The target was a bacterial TipAS antibiotic-recognition domain-containing protein.

Target sequence: MEKAGIFEGFTPEEEEYYSKEAERLYDPETVRESNRKWKSYRAIEQKRILAEGKAVYLDMIAAMPKGAGSPEVQAIVGRWRANMSHFWTPRLEQLVPLAENYGADPRFKSNFDAMSPGLAEFMGESVRIYVEKLKG

Starting minibinder sequence: SPETLADFIFKLMDYVNEQYIKAKEAAQSEEGSDEAEKMADTLMAVLQRLQALADILMATGSEGEGIDEELIEEIKEILEEIEESQ

Structure prediction before any mutation:
């Protein structure tokens, strides 16, 4: 039986090896907690969370012309942070590095550029302003 | 073979996004079906969860060299659903 897609290059032995290495080298509790939290939601809540997650980026794209510091963009950043908390809750000091990495890491940037050119960099600027306002 | 967990997650995100686009296009055709829309919903769920994991890995500096068994099993289940929807 052929495995689908990406896993066709992994034998059962390789999967076991990588699973054990992940447990040995990585703190799996954060990943495990995120997955457990997700599975604890009812199906209707999962759909709502996913719909909001998509809407956050679509609304941000539409709001880009208003500028990163605009009230509209800043409200969308708040929605971005709130929606993320359904998966994991970053500390305040993690938000700017996380969002700036969207534009700095080619792997992140390629995914954001597929949604809209410039979105990754705009997210970084918008989150920087958001955090600056919270620190006041 | 991926070199880090983060590399694996990003490659899987690319794959899932491609399949999501195909599922959405199939759902919009005259021959579109509830099955194609359900597949698109499943793929979007996977994509957003992978995004969350990528965020965690990059924010914590945890680039792990392996793959979490629970995540692998969940991905397998979703990929099996994709395969069965063919």
């Amino acid at each position: 039986m052929e495995k689908a897609g990406i896993f066709e290059g992994f034998t059962p032995e390789e999967e076991e090896y990588y699973s054990k290495e992940a447990e040995r080298l990585y703190d799996p509790e954060t990943v495990r907690e995120s997955n457990r939290k997700w599975k604890s939601y009812r199906a209707i809540e999962q759909k709502r969370i996913l719909a909001e997650g998509k809407a956050v980026y679509l609304d941000m794209i539409a709001a880009m012309p208003k500028g990163a510091g605009s009230p509209e963009v800043q409200a969308i950043v708040g929605r971005w942070r709130a929606n993320m908390s359904h998966f994991w809750t970053p500390r305040l000091e993690q938000l700017v590095p996380l969002a700036e990495n969207y534009g700095a890491d080619p792997r992140f940037k390629s995914n954001f550029d597929a949604m809209s050119p410039g979105l990754a960099e705009f997210m970084g600027e918008s989150v920087r302003i958001y955090v600056e306002k919270l620190k006041g | 073979s991926p070199e880090t967990l983060a590399d694996f997650i990003f490659k899987l995100m690319d794959y899932v996004n491609e399949q999501y686009i195909k599922a959405k296009e199939a759902a919009q055709s005259e021959e579109g079906s509830d099955e194609a829309e359900k597949m698109a919903d499943t793929l979007m769920a996977v994509l957003q969860r992978l995004q969350a994991l990528a965020d965690i890995l990059m924010a914590t500096g945890s680039e792990g060299e392996g793959i979490d068994e629970e995540l692998i099993e969940e991905i397998k289940e979703i990929l099996e659903e994709i395969e069965e929807s063919q």

All structures and binding outcomes described here were predicted computationally, and none was measured in an experiment.

The first variant was A52P+A59K+D68K. In the binder's second helix, A52 lay against target F87 and A59 against target W88, while D68, in a loop, touched target V31. Taken together, the changes appeared to disfavor predicted binding heavily. No reliable complex emerged, and the starting design was retained. Proline may have disrupted the helix, or lysine may have crowded the tryptophan.

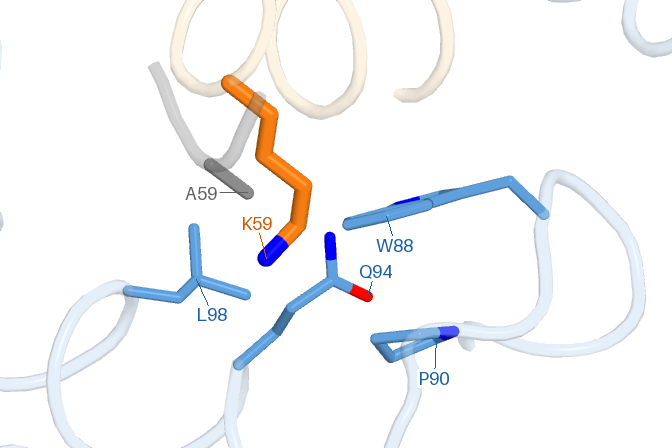
A59K is overlaid on the earlier pose near target W88, Q94 and L98, with the old side chain gray, the new one orange and target residues blue. The close-ups each come from a single predicted structure, whose polar contacts are dashed; only those that persist from model to model count as bonds in the text.

Next came L12F+Q48N+I67Q. Binder L12 had no stable contact and I67 only grazed target A22, but Q48 packed against target L50 and hydrogen-bonded to its backbone. As a result of these changes, predicted affinity fell sharply. The binder could not be placed with confidence. Asparagine, one carbon shorter than glutamine, may have been unable to reach that backbone.

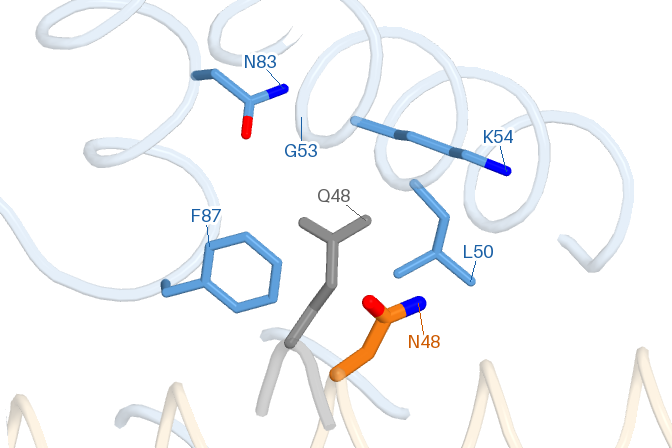
Q48N is overlaid on the earlier pose near target L50, G53 and K54.

A52W+E69L altered the alanine facing target F87 and a third-helix glutamate lying near the like charge of target E23. The pair was judged a large loss for modelled binding. It gave no dependable pose. Removing a repulsion should do little harm, so the bulk of tryptophan seemed the likelier cause.

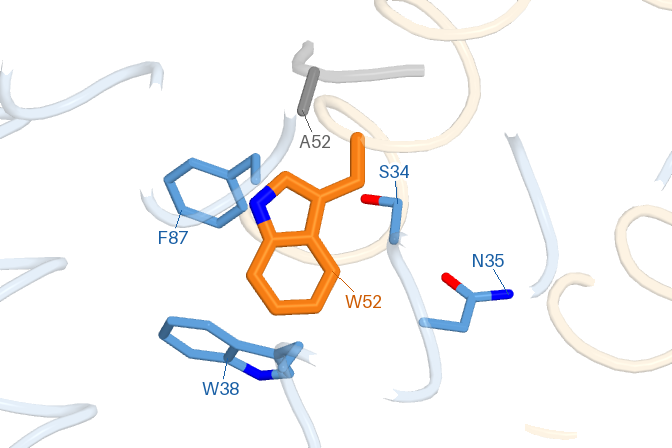
A52W is overlaid on the earlier pose near target S34, W38 and F87.

In I56F+I67Y+K76R, the main contact at stake was that of binder I56 with target T30 and W88; I67 was peripheral and K76 had no regular partner. Following these changes, the binder was predicted to bind more weakly. Its placement was uncertain, possibly because a rigid ring fitted poorly in the space that isoleucine had filled.

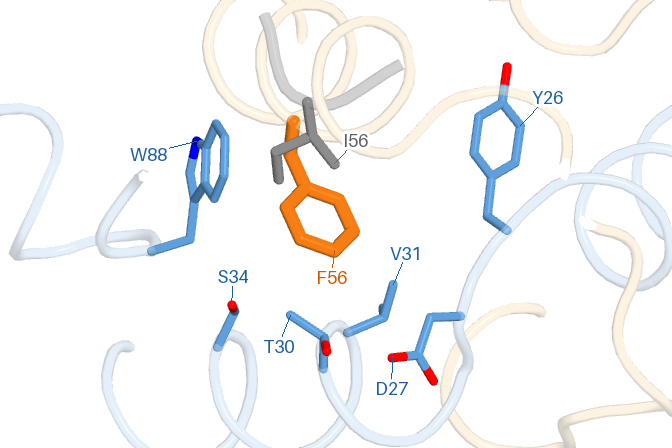
I56F is shown with target T30, V31 and W88.

L57I+E74L replaced a second-helix leucine resting on target Y26 and a third-helix glutamate that skimmed target N35. With these changes, recognition of the target was expected to continue about unaltered. The pose shifted, and neither new residue held a steady contact, suggesting that the Y26 contact was dispensable. The starting design remained the best so far.

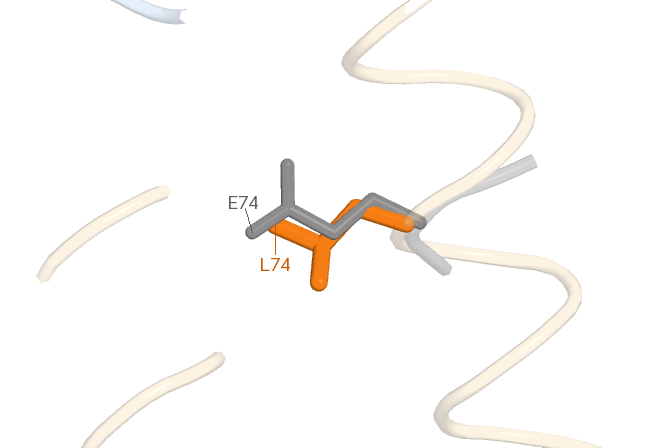
E74L is shown with the old binder overlaid on the new pose and no target residue close enough to draw.

Y15W+E70D changed a first-helix tyrosine that lay against target I6 and a third-helix glutamate with no consistent contact. Taken as a pair, they appeared roughly neutral for predicted binding and were not kept. In a shifted pose, W15 only brushed target E8, while D70 touched target N35 and formed a salt bridge with target R36. The gain may have offset the loss.

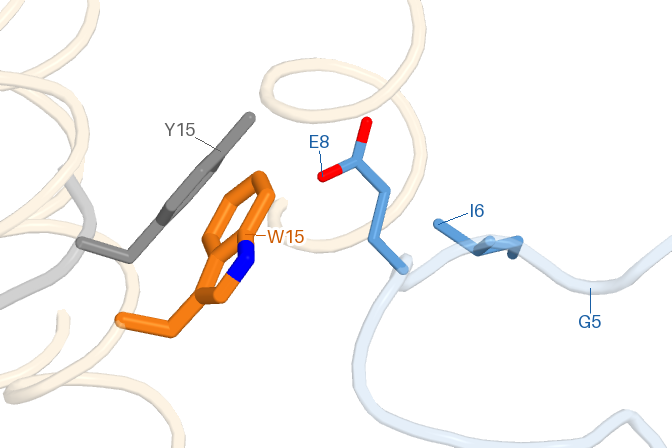
Y15W is shown with target G5, I6 and E8.

F10Y+A52F+I56F involved binder F10, which packed against target R107 and F108, along with A52 beside target F87 and I56 beside target T30 and W88. As a result, computed affinity dropped steeply. No credible pose was found. Aromatic rings at binder positions 52 and 56 had each accompanied an earlier decline, which pointed to crowding, although the added hydroxyl of Y10 could not be excluded.

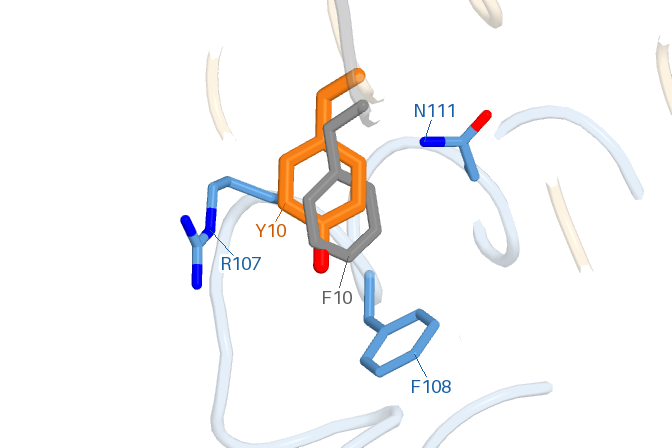
F10Y is overlaid on the earlier pose near target R107, F108 and N111.

D55T+E63Q+E69D altered acidic binder residues. D55 lay against target W88 and L98 and hydrogen-bonded to target Y102, loop residue E63 formed a salt bridge with target R107, and E69 sat near target E23. The set amounted to a major loss for predicted binding. The complex was left poorly defined. Threonine probably could not replace the carboxylate as a partner for Y102, and neutral glutamine could not form a salt bridge.

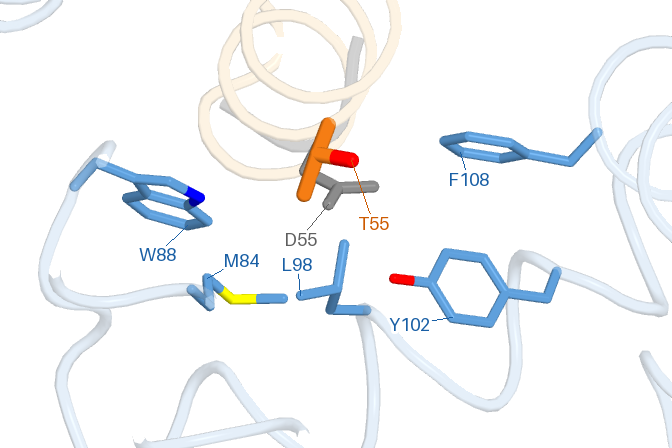
D55T is overlaid on the earlier pose near target W88, L98 and Y102.

The following variant was L47F+M58K+K76M. Binder M58, in the second helix, packed against target F108, whereas L47 and K76 had no lasting contacts. After these changes, the binder was predicted to bind much more strongly, and it became the best design so far. The pose shifted, bringing F47 against target N111 and M76 against target F7. K58 kept the F108 contact and formed a salt bridge with target D105, despite the nearby positive charge of target R107. Lysine plausibly suited this spot because its hydrocarbon stem could cover a ring while its tip reached an acid. Binder N17 also gained a hydrogen bond to target N111, and binder D41 a salt bridge with target K54, so no single change could be credited.

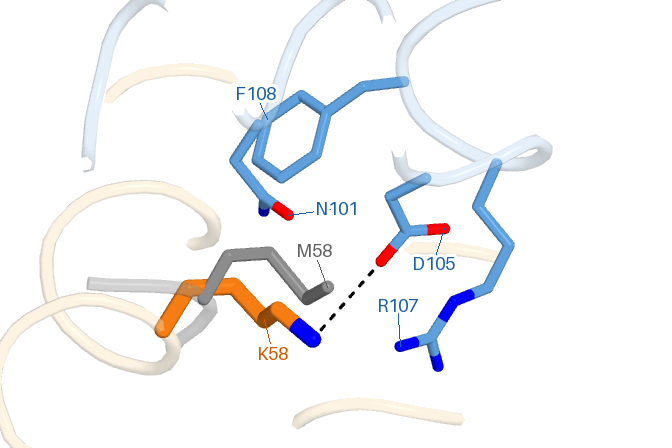
M58K is shown with target N101, D105, R107 and F108.

S62N+E65M was made on this new design, in the loop after the second helix. Binder S62 had barely reached target D27, and E65 had grazed target R24 and Y26. With both changes, recognition was expected to improve, and the variant became the best design so far. N62 packed against target Y26 and D27 and hydrogen-bonded to the D27 backbone, while M65 lay on target Y26 and P28. A longer polar side chain and a flexible nonpolar one may have engaged this edge better, even though binder D7 lost its salt bridge with target R107.

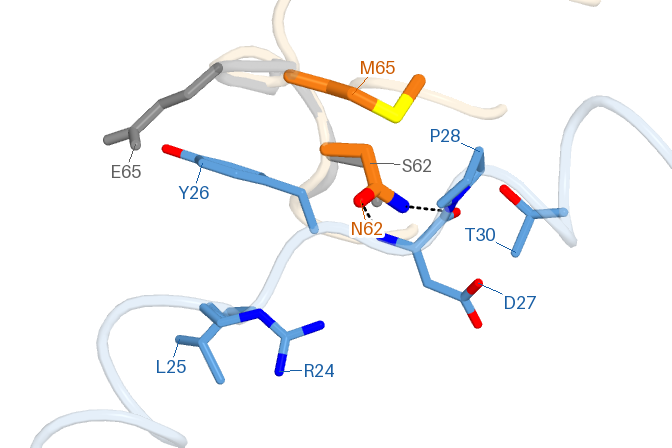
S62N and E65M are shown with target R24, Y26, D27 and P28.

N17Q+M65L+I75A changed the first-helix asparagine bonded to target N111, the methionine on target Y26 and P28, and a third-helix isoleucine lightly touching target V31 and N35. Taken together, they appeared strongly unfavorable to predicted binding and were dropped. Q17 still hydrogen-bonded to N111, now to its backbone as well, but the pose moved and neither L65 nor A75 held a contact. The first helix also lost packing against target F108, A114 and M115. Extra hydrogen bonding apparently did not compensate for lost nonpolar contact.

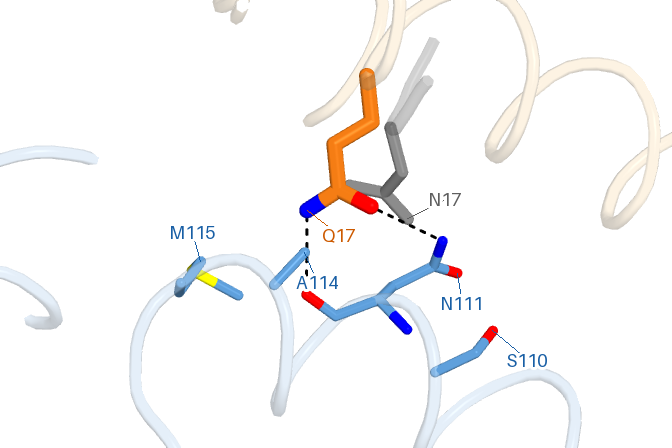
N17Q is shown with target S110, N111, A114 and M115.

N17T+M44F+Q51L again altered the binder residue bonded to target N111. In the second helix, M44 touched target M115, and Q51 hydrogen-bonded to target Y57 and Y102 while packing against target F112. As a result of the changes, predicted affinity increased, making this the best design so far. T17 preserved the N111 hydrogen bond, and binder D14 gained one to the same residue. F44 spread across target K54, Y57 and M115, and L51 settled against target F108 and F112. In so aromatic a region, nonpolar packing may have been worth more than the glutamine's hydrogen bonds, although the changes were not tested separately.

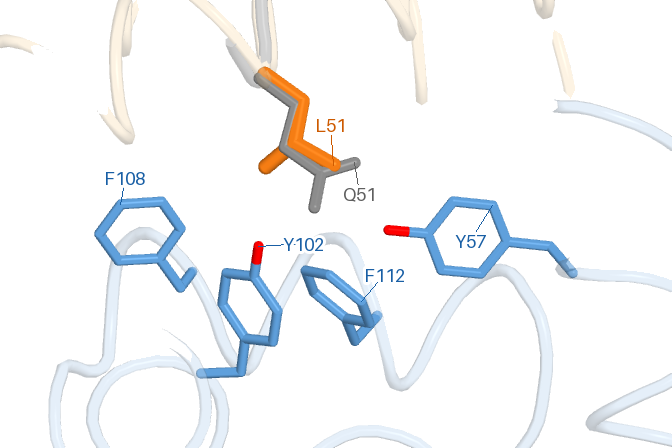
Q51L is shown with target Y57, Y102, F108 and F112.

T42V+E84D changed residues in the second and third helices that made no steady contact with the target. The pair proved of little consequence for modelled binding and was not carried forward. Neither new side chain engaged the target, which probably explained the result, and contacts elsewhere were merely exchanged.

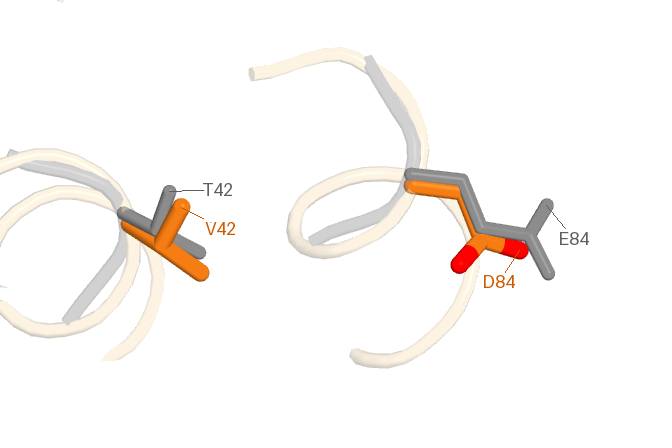
T42V and E84D are shown with no target residue close enough to draw.

In R49S+E63R+S85V, binder R49 had hydrogen-bonded to target S34 and N35 and packed against target F87. E63 had paired with target R107 while lying near target D105, and the backbone of S85 had bonded to target K47. Following these changes, the binder was predicted to bind far more weakly. In the displaced pose, S49 and V85 had no stable contacts, R63 only grazed target L25, and the second helix lost packing against target T30 and V31. Serine was probably too short to replace arginine, and the charge reversal at position 63 may have repelled R107.

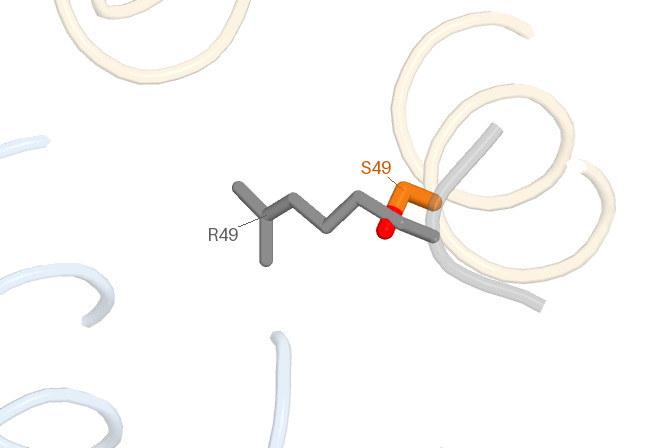
R49S is shown with the old binder overlaid on the new pose and no target residue close enough to draw.

A52I+M76E returned to the alanine beside target F87 and replaced binder M76, which by then had no steady contact. With these changes, recognition was expected to stay about the same, and they were not kept. I52 reached target M84, F87 and W88, while E76 remained unengaged. However, binder R49 lost its packing against target S34 and F87, and binder L53 lost target V31. Position 52 thus seemed to accept a medium aliphatic side chain, at some cost to its neighbors.

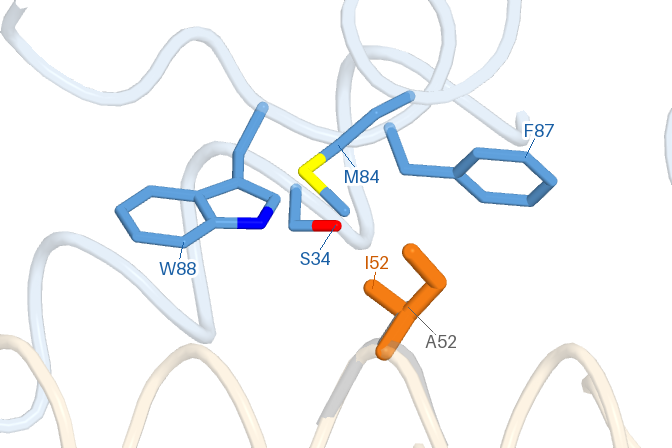
A52I is shown with target S34, M84, F87 and W88.

T17N+M65G+L71F altered the threonine bonded to target N111, a methionine that now only brushed target R32, and a third-helix leucine packed against target V31 and R32. Taken together, the changes appeared to disfavor predicted binding severely. The pose shifted; N17 still bonded to N111, but G65 and F71 made only glancing contacts, and binder E74 and S85 lost their hydrogen bonds to target N35 and K47. Since asparagine had served at position 17 before, a loosened loop or a poorly fitting ring at position 71 was the likelier cause.

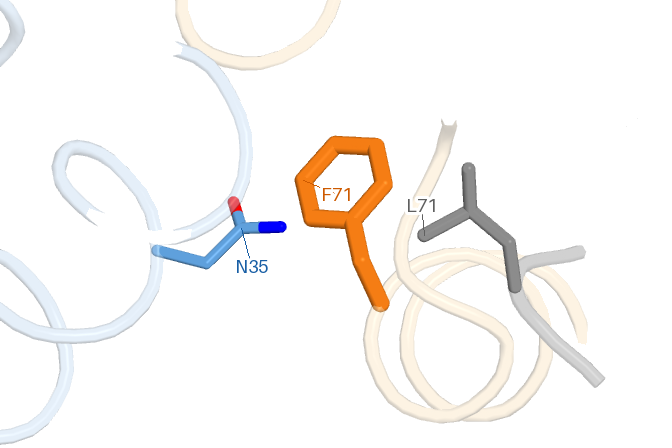
L71F is shown near target N35, with the old binder overlaid on the new pose.

The best design overall was therefore the one carrying L47F+M58K+K76M, S62N+E65M and N17T+M44F+Q51L. It was predicted to bind far better than the starting design, with a confidently modelled interface.

Final sequence: SPETLADFIFKLMDYVTEQYIKAKEAAQSEEGSDEAEKMADTLFAVFQRLLALADILKATGNEGMGIDEELIEEIMEILEEIEESQ

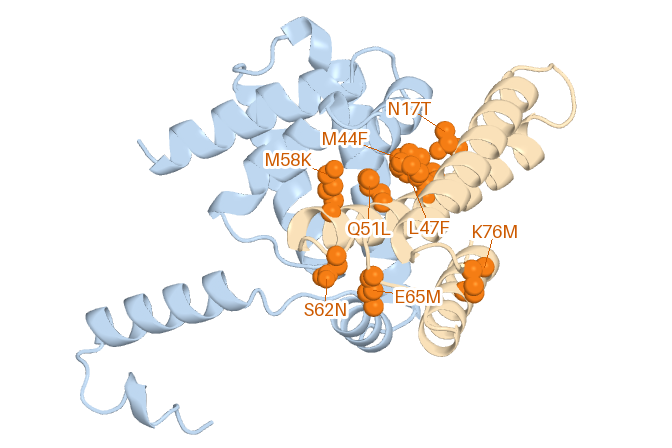
The final complex is shown with the target pale blue, the binder pale orange and the side chains that differ from the start as orange spheres.

For this target, the predictions favored a largely nonpolar second helix laid along an aromatic surface. Binder F44 and F47 covered the region around target Y57, N111 and M115, and L51 met target F108 and F112. Alanine at positions 52 and 59 and isoleucine at 56 fitted against target F87 and W88. On either side, binder F10 packed against target R107 and F108, and aliphatic residues at 71, 75, 78 and 82 lined target V31, W38 and their neighbors.

Polar side chains were favored where they had a definite partner: binder D14 and T17 with target N111, D41 with target K54, Q48 with the target L50 backbone, R49 with target S34 and N35, D55 with target Y102, K58 with target D105, and E63 with target R107. Binder N62 and M65 arrived with a predicted gain, although their initial contacts did not persist.

The predictions argued against proline at binder position 52, lysine at 59, aromatic rings at 52, 56 or 71, shorter side chains at 48 or 49, loss of the acid at 55 or 63, and leucine or glycine at 65. Each was tested only alongside other changes, so these cautions remained inferences.